A binder for this site on the anti-sigma factor antagonist has to cover nonpolar surface that is interrupted by charge. Leucines, alanines, cysteines and a phenylalanine lie among arginines and a few acidic residues, and burying the former risks stripping water from the latter. All structures and binding effects described here are computed predictions, not measurements.

The target sequence is: MTPDAHDRAAPRNGDAAAGTGPPPGALPGRAAPSAPPPANRYAYTRRTGPYTVVVVAGEIDVASADLLADHLTAAVGGPGAPDVLVDLREVAFLDCSGLRVLCRAEATARAGGGRLRLVCDQPRMHRLLRAARLLGRFPPLADLPSAPPGAPPRGPSLK

The starting binder, a 64-residue miniprotein with three helices, is: PSFRDDDEEELIAAFEAFEDRVPAPIFRAAFDKFSDEEFEEFLEQVAGDPEAAERYERRLAALA

The two are predicted to dock like this:
Amino acid sequence: MTPDAHDRAAPRNGDAAAGTGPPPGALPGRAAPSAPPPANRYAYTRRTGPYTVVVVAGEIDVASADLLADHLTAAVGGPGAPDVLVDLREVAFLDCSGLRVLCRAEATARAGGGRLRLVCDQPRMHRLLRAARLLGRFPPLADLPSAPPGAPPRGPSLK
Amino acid sequence: PSFRDDDEEELIAAFEAFEDRVPAPIFRAAFDKFSDEEFEEFLEQVAGDPEAAERYERRLAALA
Repeated sequence: MTPDAHDRAAPRNGDAAAGTGPPPGALPGRAAPSAPPPANRYAYTRRTGPYTVVVVAGEIDVASADLLADHLTAAVGGPGAPDVLVDLREVAFLDCSGLRVLCRAEATARAGGGRLRLVCDQPRMHRLLRAARLLGRFPPLADLPSAPPGAPPRGPSLK
Repeated sequence: PSFRDDDEEELIAAFEAFEDRVPAPIFRAAFDKFSDEEFEEFLEQVAGDPEAAERYERRLAALA
């Protein structure tokens, strides 16, 4: 027994497509562009409030200037307008190789709309910067600037 | 406001001239052994006199 009736369904239907899924062509996430380099004997990078602080120590010469430059390039090359402080107070020796790296990093920071300042209080370093004519371009700070005083003034911590 | 200045090339040229006159061993010895006042004089004299580094080399050798 086989019914051979015509199967003419009325396919005319207002099948308005609901349920539009989000487009699957979203771009893949990019890795963070500027992870700080690993700390080494000559340079460490820290974040202090709005500042990126590169702490420099030891002897900066031809053999070590590239390790300092890696930290400076990362600090000034990030997105936005970075505010970089280079802390030279623990530097035992600095020659023209180190000065050149500092000057190029300062120029790069300015070109990107940011700034690079030096923290230096040693008389010998002050005289070296003077001879290199860097005191007029970026006068060194004697100490790290404080965190902004606008920290949240919540009661339990303020005693 | 003079935000644009062309002294970057002058600064680089001054570094290169200083490095040409001050061999690295002489600069390190002066940095290590000179008083602050002697070090300032050393930088100033070498910047102004091409033959000053040779005189300082002899003086630093005598201190060793």

In the starting model, binder helix 1 sets F15 against target L99, R100, C103 and A132. Helix 2 brings F27 and F31 to target F93, while helix 3 offers D36 and E40 to target R127. Each step edits the working design, meaning the best one so far.

## Step 1: F31M and E37M

If F31M and E37M are introduced, binding is predicted to weaken greatly. Binder F31 rests on target F93, R124 and M125, whereas E37 only grazes target R127. Trading a rigid ring for a flexible chain is therefore the likelier cause, but the variant cannot be placed reliably on the target, so there are no new contacts to inspect. Neither edit is kept.

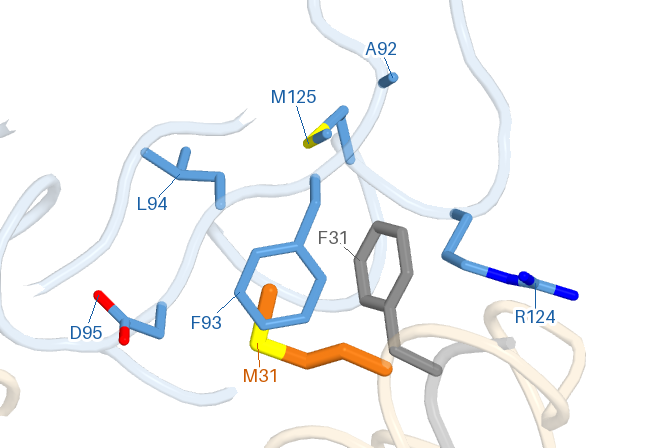
F31M laid onto the earlier pose, with the old side chain gray, the new one orange, and target residues including F93, R124 and M125 blue. Here and below, any dashes link polar atoms that lie close in one sampled model; the text follows the consensus of the predictions, so the two can differ.

## Step 2: E19I and F27I

For E19I with F27I, the computed binding outlook is strongly negative. Binder E19 forms a salt bridge with target R100, and F27 lies against target F93, D95 and L128. Isoleucine supplies neither the charge nor the broad ring, so either loss could matter. No dependable complex emerges, and the starting design stays.

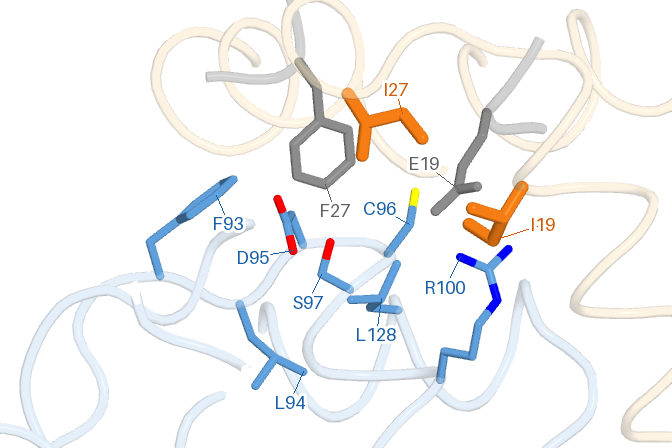
E19I and F27I near target F93, D95, C96, R100 and L128.

## Step 3: D7T and F31E

With D7T and F31E, the binder's modelled hold tightens greatly. On helix 2, E31 replaces aromatic packing with a salt bridge to target R124 and makes a backbone hydrogen bond with R127. In the N-terminal loop, T7 gives up the aspartate's salt bridge to target R137.

The whole binder shifts: F3 reaches target A132, E8 pairs with target R110 and I12 meets target R100, although L11 leaves target L134. An acid plausibly suits the arginines around position 31, but its effect cannot be separated from D7T or the new seating. Both edits enter the working design.

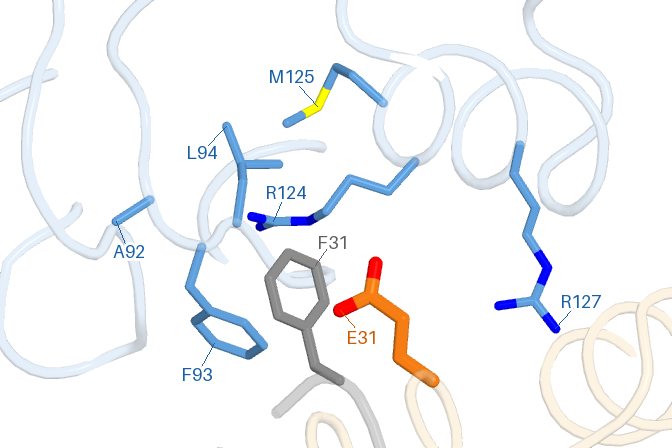
F31E beside target F93, R124, M125 and R127.

## Step 4: E8S and F18I

E8S and F18I together seem to enhance predicted affinity. Both sit on binder helix 1. The small hydroxyl-bearing S8 hydrogen-bonds to target R110 and R137, replacing a salt bridge to R110 and packing on A107. I18 touches target C96 as the phenylalanine does, suggesting that this contact needs no ring. Binder E40 also gains a salt bridge to target R133. Both edits are carried forward.

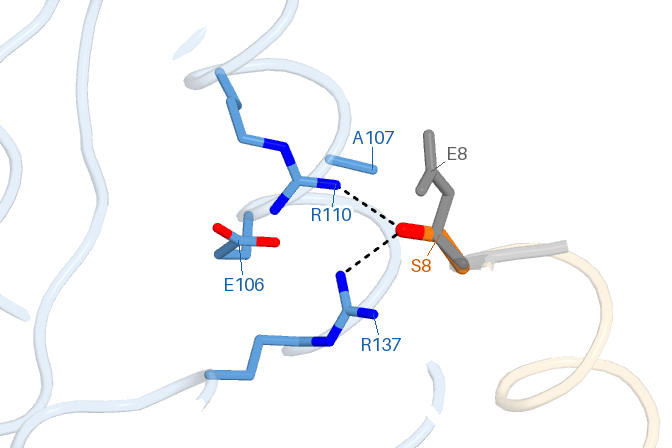
E8S with target A107, R110 and R137.

## Step 5: R28H and E44D

If R28H and E44D are made, binding is expected to fall sharply. Binder R28 pairs with target E59 and leans on F93, while E44 scarcely reaches target R133. A shorter, mostly neutral histidine probably cannot do the arginine's job, though the variant has no trustworthy pose to confirm this. The pair is dropped.

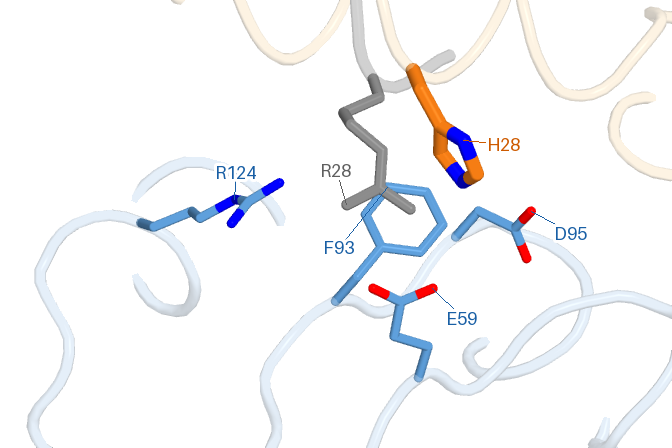
R28H laid onto the earlier pose, near target E59, F93 and R124.

## Step 6: R28K and E31L

The predicted outlook for R28K with E31L is very poor. Binder K28 preserves the contacts with target E59 and F93. L31 settles against target R124, R127 and L128 but cannot form the salt bridge, and binder S8 loses its bond to target R110. The missing acid is the more obvious suspect, although lysine may contribute. The working design stands.

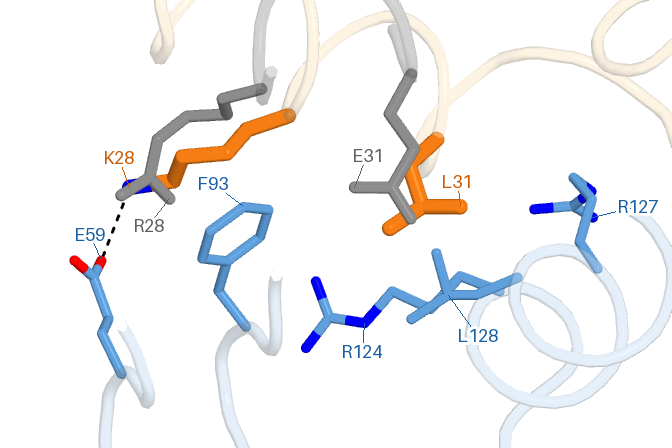
R28K and E31L among target E59, F93, R124, R127 and L128.

## Step 7: F27H and E31D

With F27H and E31D, the computed hold loosens drastically. Histidine puts a polar ring where binder F27 meets target F93, D95, C96 and L128. Aspartate keeps the charge of E31 but has less reach toward target R124. Either could hurt, and the placement is too uncertain to decide. Both are discarded.

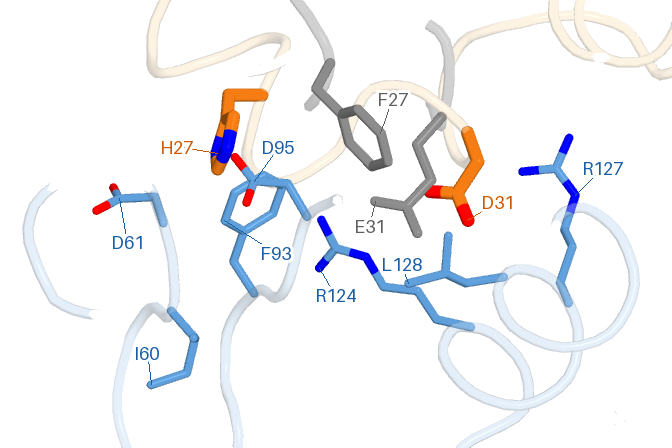
F27H and E31D laid onto the earlier pose, with target F93, D95, R124 and L128.

## Step 8: D5T and F27T

D5T and F27T seem to diminish predicted affinity severely. Binder position 5 has no lasting target contact before or after. T27, however, loses all the steady packing of the phenylalanine, and nearby A24 comes away from target D61 and F93. This points to a need for bulk at position 27, and the edits are not retained.

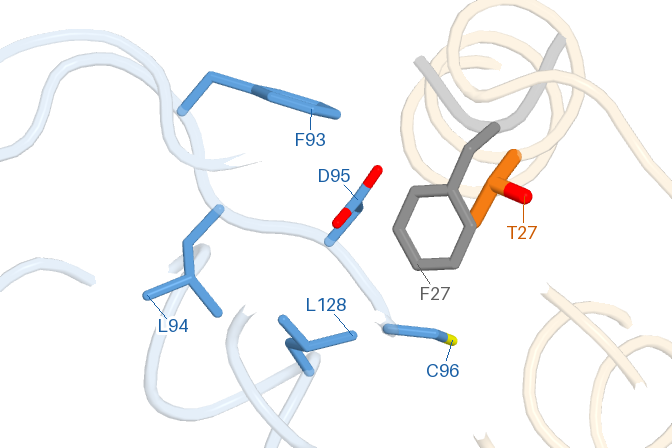
F27T facing target F93, D95, C96 and L128.

## Step 9: D36L and F39I

If D36L and F39I go into helix 3, modelled binding becomes far weaker. Binder D36 forms salt bridges with target R127 and R130, and F39 covers target R127, L128 and A131. The edits remove a charge and a ring together, and with no reliable pose their shares remain unknown. Neither goes forward.

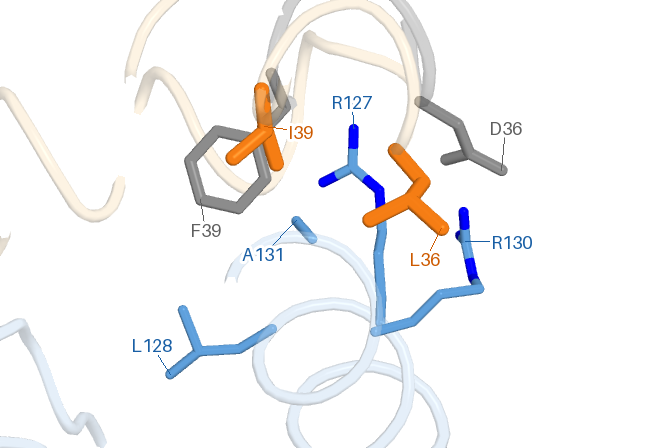
D36L and F39I laid onto the earlier pose, by target R127, L128, R130 and A131.

## Step 10: E16P and F39M

For E16P with F39M, the computed outlook is negative. Binder P16 still touches target R100 but loses the salt bridge to R104, and proline may strain helix 1, where S8 also loses its hydrogen bonds. M39 keeps only target A131 among the ring's partners. Both changes could cost something, and the working design is unchanged.

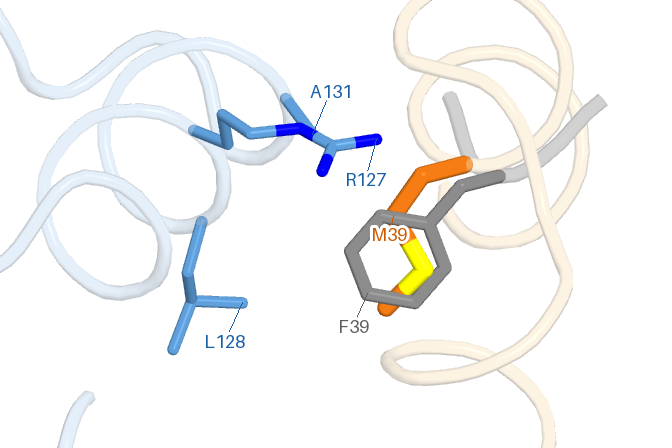
F39M beside target R127, L128 and A131.

## Step 11: R28W and F34A

With R28W and F34A, the predicted grip loosens greatly. Tryptophan cannot reproduce the salt bridge from binder R28 to target E59. Binder F34, in the loop before helix 3, makes a backbone hydrogen bond with target R127; alanine could in principle keep it, but might support the loop less well. No credible pose tests these ideas, and the pair is set aside.

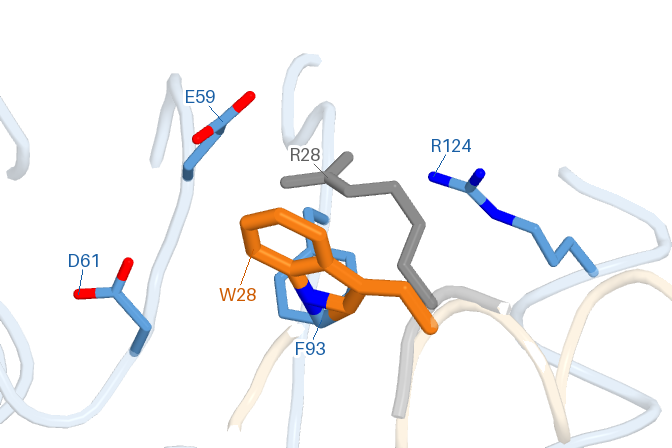
R28W near target E59, D61, F93 and R124.

## Step 12: E19Q and F39I

E19Q and F39I appear to cut computed affinity sharply. Binder E19 touches target V62, hydrogen-bonds to S97 and pairs with R100, and glutamine retains its shape without its charge. F39I again removes the ring from helix 3, and again the binder cannot be placed with confidence. Neither edit is tested alone, and neither is kept.

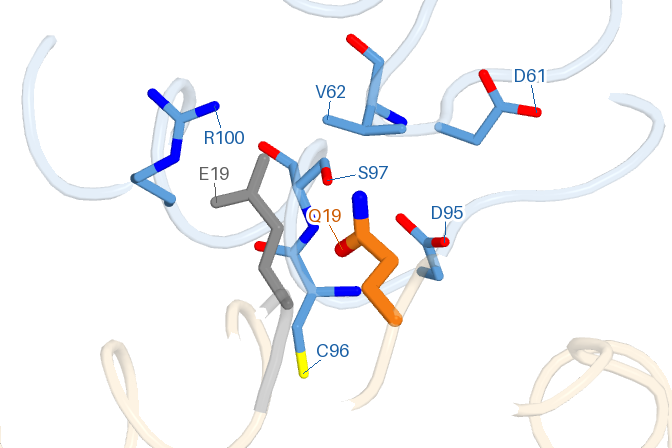
E19Q laid onto the earlier pose, with target V62, S97 and R100.

## Step 13: E19Q and F27L

If E19Q is combined with F27L, binding is predicted to weaken greatly. Leucine keeps binder position 27 nonpolar but offers no flat face to target F93 and its neighbours. Because the charge facing target R100 also goes, and the bound arrangement is unresolved, this does not prove that leucine is inadequate. The working design stays.

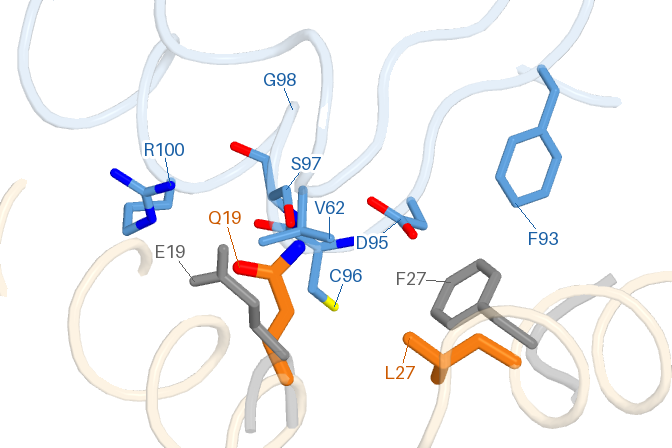
E19Q and F27L laid onto the earlier pose, near target F93, C96, S97 and R100.

## Step 14: E19W and E31Q

The modelled outlook for E19W with E31Q is strongly unfavorable. Binder W19 lies against target V62, S97 and R100, and Q31 hydrogen-bonds to target R124. Both positions stay in contact while losing their salt bridges, which suggests that charge matters at one or both. The edits are dropped.

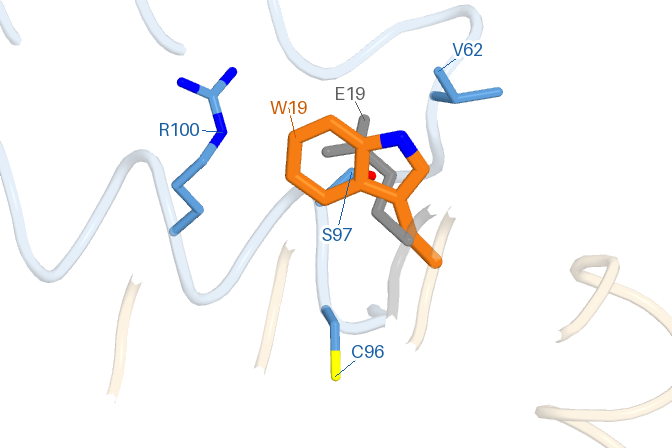
E19W against target V62, C96, S97 and R100.

## Step 15: D6Y and E44Q

With D6Y and E44Q, the predicted hold tightens. In the binder's N-terminal loop, a glancing contact between D6 and target R137 becomes a backbone hydrogen bond with Y6. Q44 loses the glutamate's marginal contact with target R133. The loop may be better seated, though the contacts do not explain why tyrosine would help. Both edits join the working design.

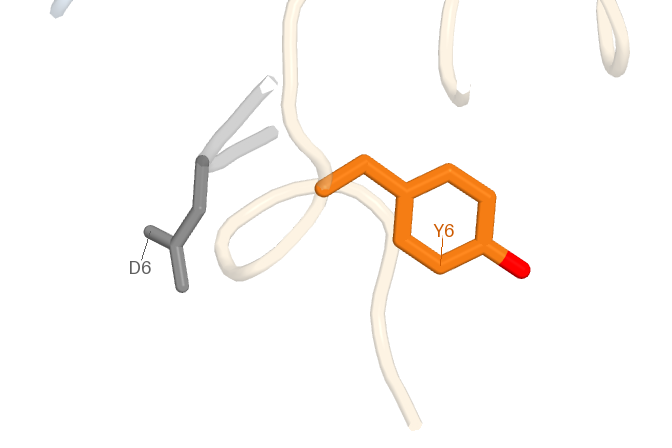
D6Y, with no target residue close enough to be drawn.

## Step 16: R4L and E16K

R4L and E16K seem to reduce modelled affinity greatly. L4 removes a positive charge near target R133, but also the packing there. K16 reverses the charge that faces target R100 and R104 and ends up against C96. The binder shifts, with F15 leaving target R100. Repulsion at position 16 is a reasonable explanation, and the pair is rejected.

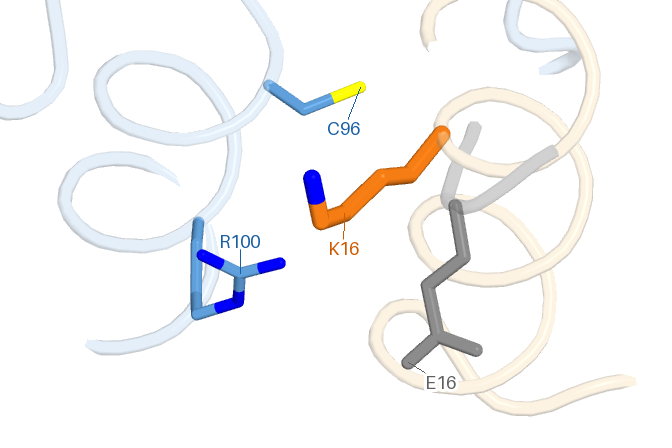
E16K near target C96 and R100, with the old binder laid onto the new pose.

## Step 17: I12D and F15M

If I12D and F15M are introduced, binding is expected to be much weaker. Binder D12 trades packing on target C103 and R104 for salt bridges to R100 and R104, while binder E16 loses its own bridge to R104. M15 keeps target C96, L99 and R100 but no longer reaches C103, A132 or L134. The new ion pairs apparently cannot repay the lost nonpolar coverage, and neither edit stays.

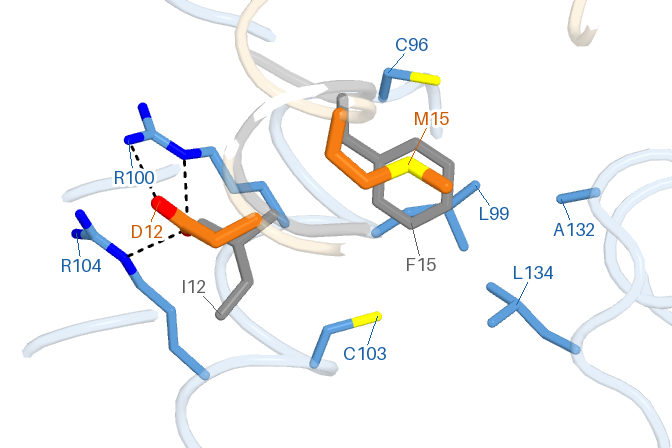
I12D and F15M among target L99, R100, C103, R104, A132 and L134.

## Step 18: R4Q and E31W

For R4Q with E31W, the predicted outlook is negative. Binder Q4 lets go of target R133. W31 loses the salt bridge but packs against target F93, R124 and L128 and hydrogen-bonds to the backbone of A92. These contacts may partly compensate, since the setback is smaller than in the other steps that replace E31, though the accompanying edits differ. The working design is retained.

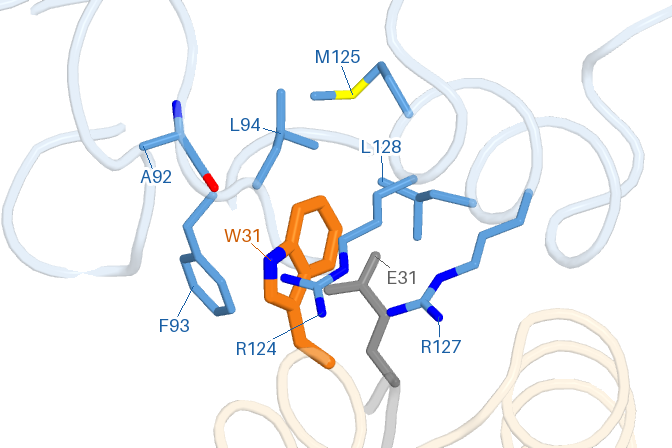
E31W beside target A92, F93, R124 and L128.

## Step 19: F15Y and E40L

With F15Y and E40L, the computed hold loosens greatly. Binder Y15 keeps target C96, L99 and A132 and gains L128, but leaves R100, C103 and L134 as the pose moves. L40 loses the salt bridge to target R133 and only brushes A131. A hydroxyl in a largely nonpolar site, the missing acid, or both could be responsible. Neither edit is adopted.

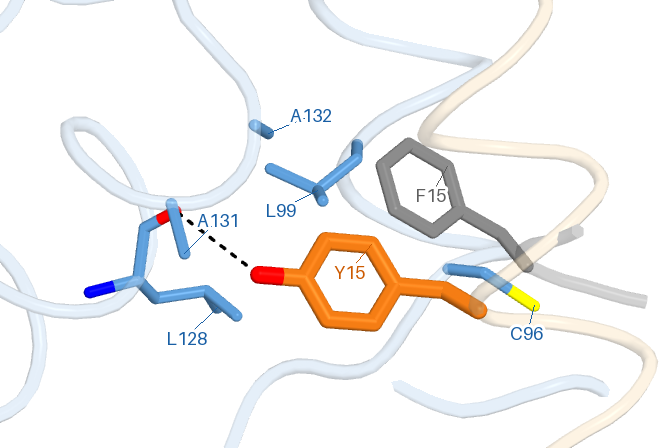
F15Y near target C96, L99, L128 and A132, with the old binder laid onto the new pose.

## What the target asks of a binder

The best design overall carries D6Y, D7T, E8S, F18I, F31E and E44Q. Its interface is confidently modelled, and it is predicted to bind far better than the start.

Its sequence is: PSFRDYTSEELIAAFEAIEDRVPAPIFRAAEDKFSDEEFEEFLQQVAGDPEAAERYERRLAALA

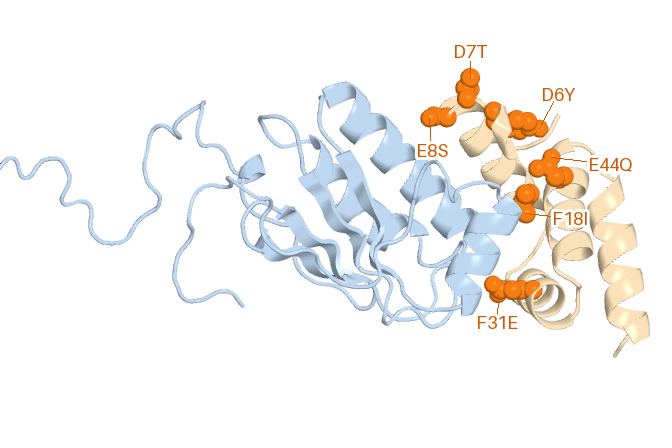
The whole final complex, with the target pale blue, the binder pale orange and side chains that differ from the start as orange spheres.

The predictions favor a nonpolar core built on three binder phenylalanines: F15 over target L99, C103 and A132, F27 against target F93 and L128, and F39 along target L128 and A131. Isoleucines at binder positions 12 and 18 extend that surface over the target's cysteines.

Around this core they favor matched charges, with binder E16, E19, E31, D36 and E40 facing target R104, R100, R124, R127 and R133 respectively, and binder R28 facing target E59. Near the binder's N terminus, neutral hydrogen-bonding contacts at Y6 and S8 serve well beside target R137 and R110.

The changes to avoid, by these predictions, are shrinking the core rings or making them polar, removing or reversing the paired charges, and adding an acid at the expense of nonpolar packing. Since every step changes two residues, these preferences are inferences, firmest where several variants agree, as at binder positions 27 and 31.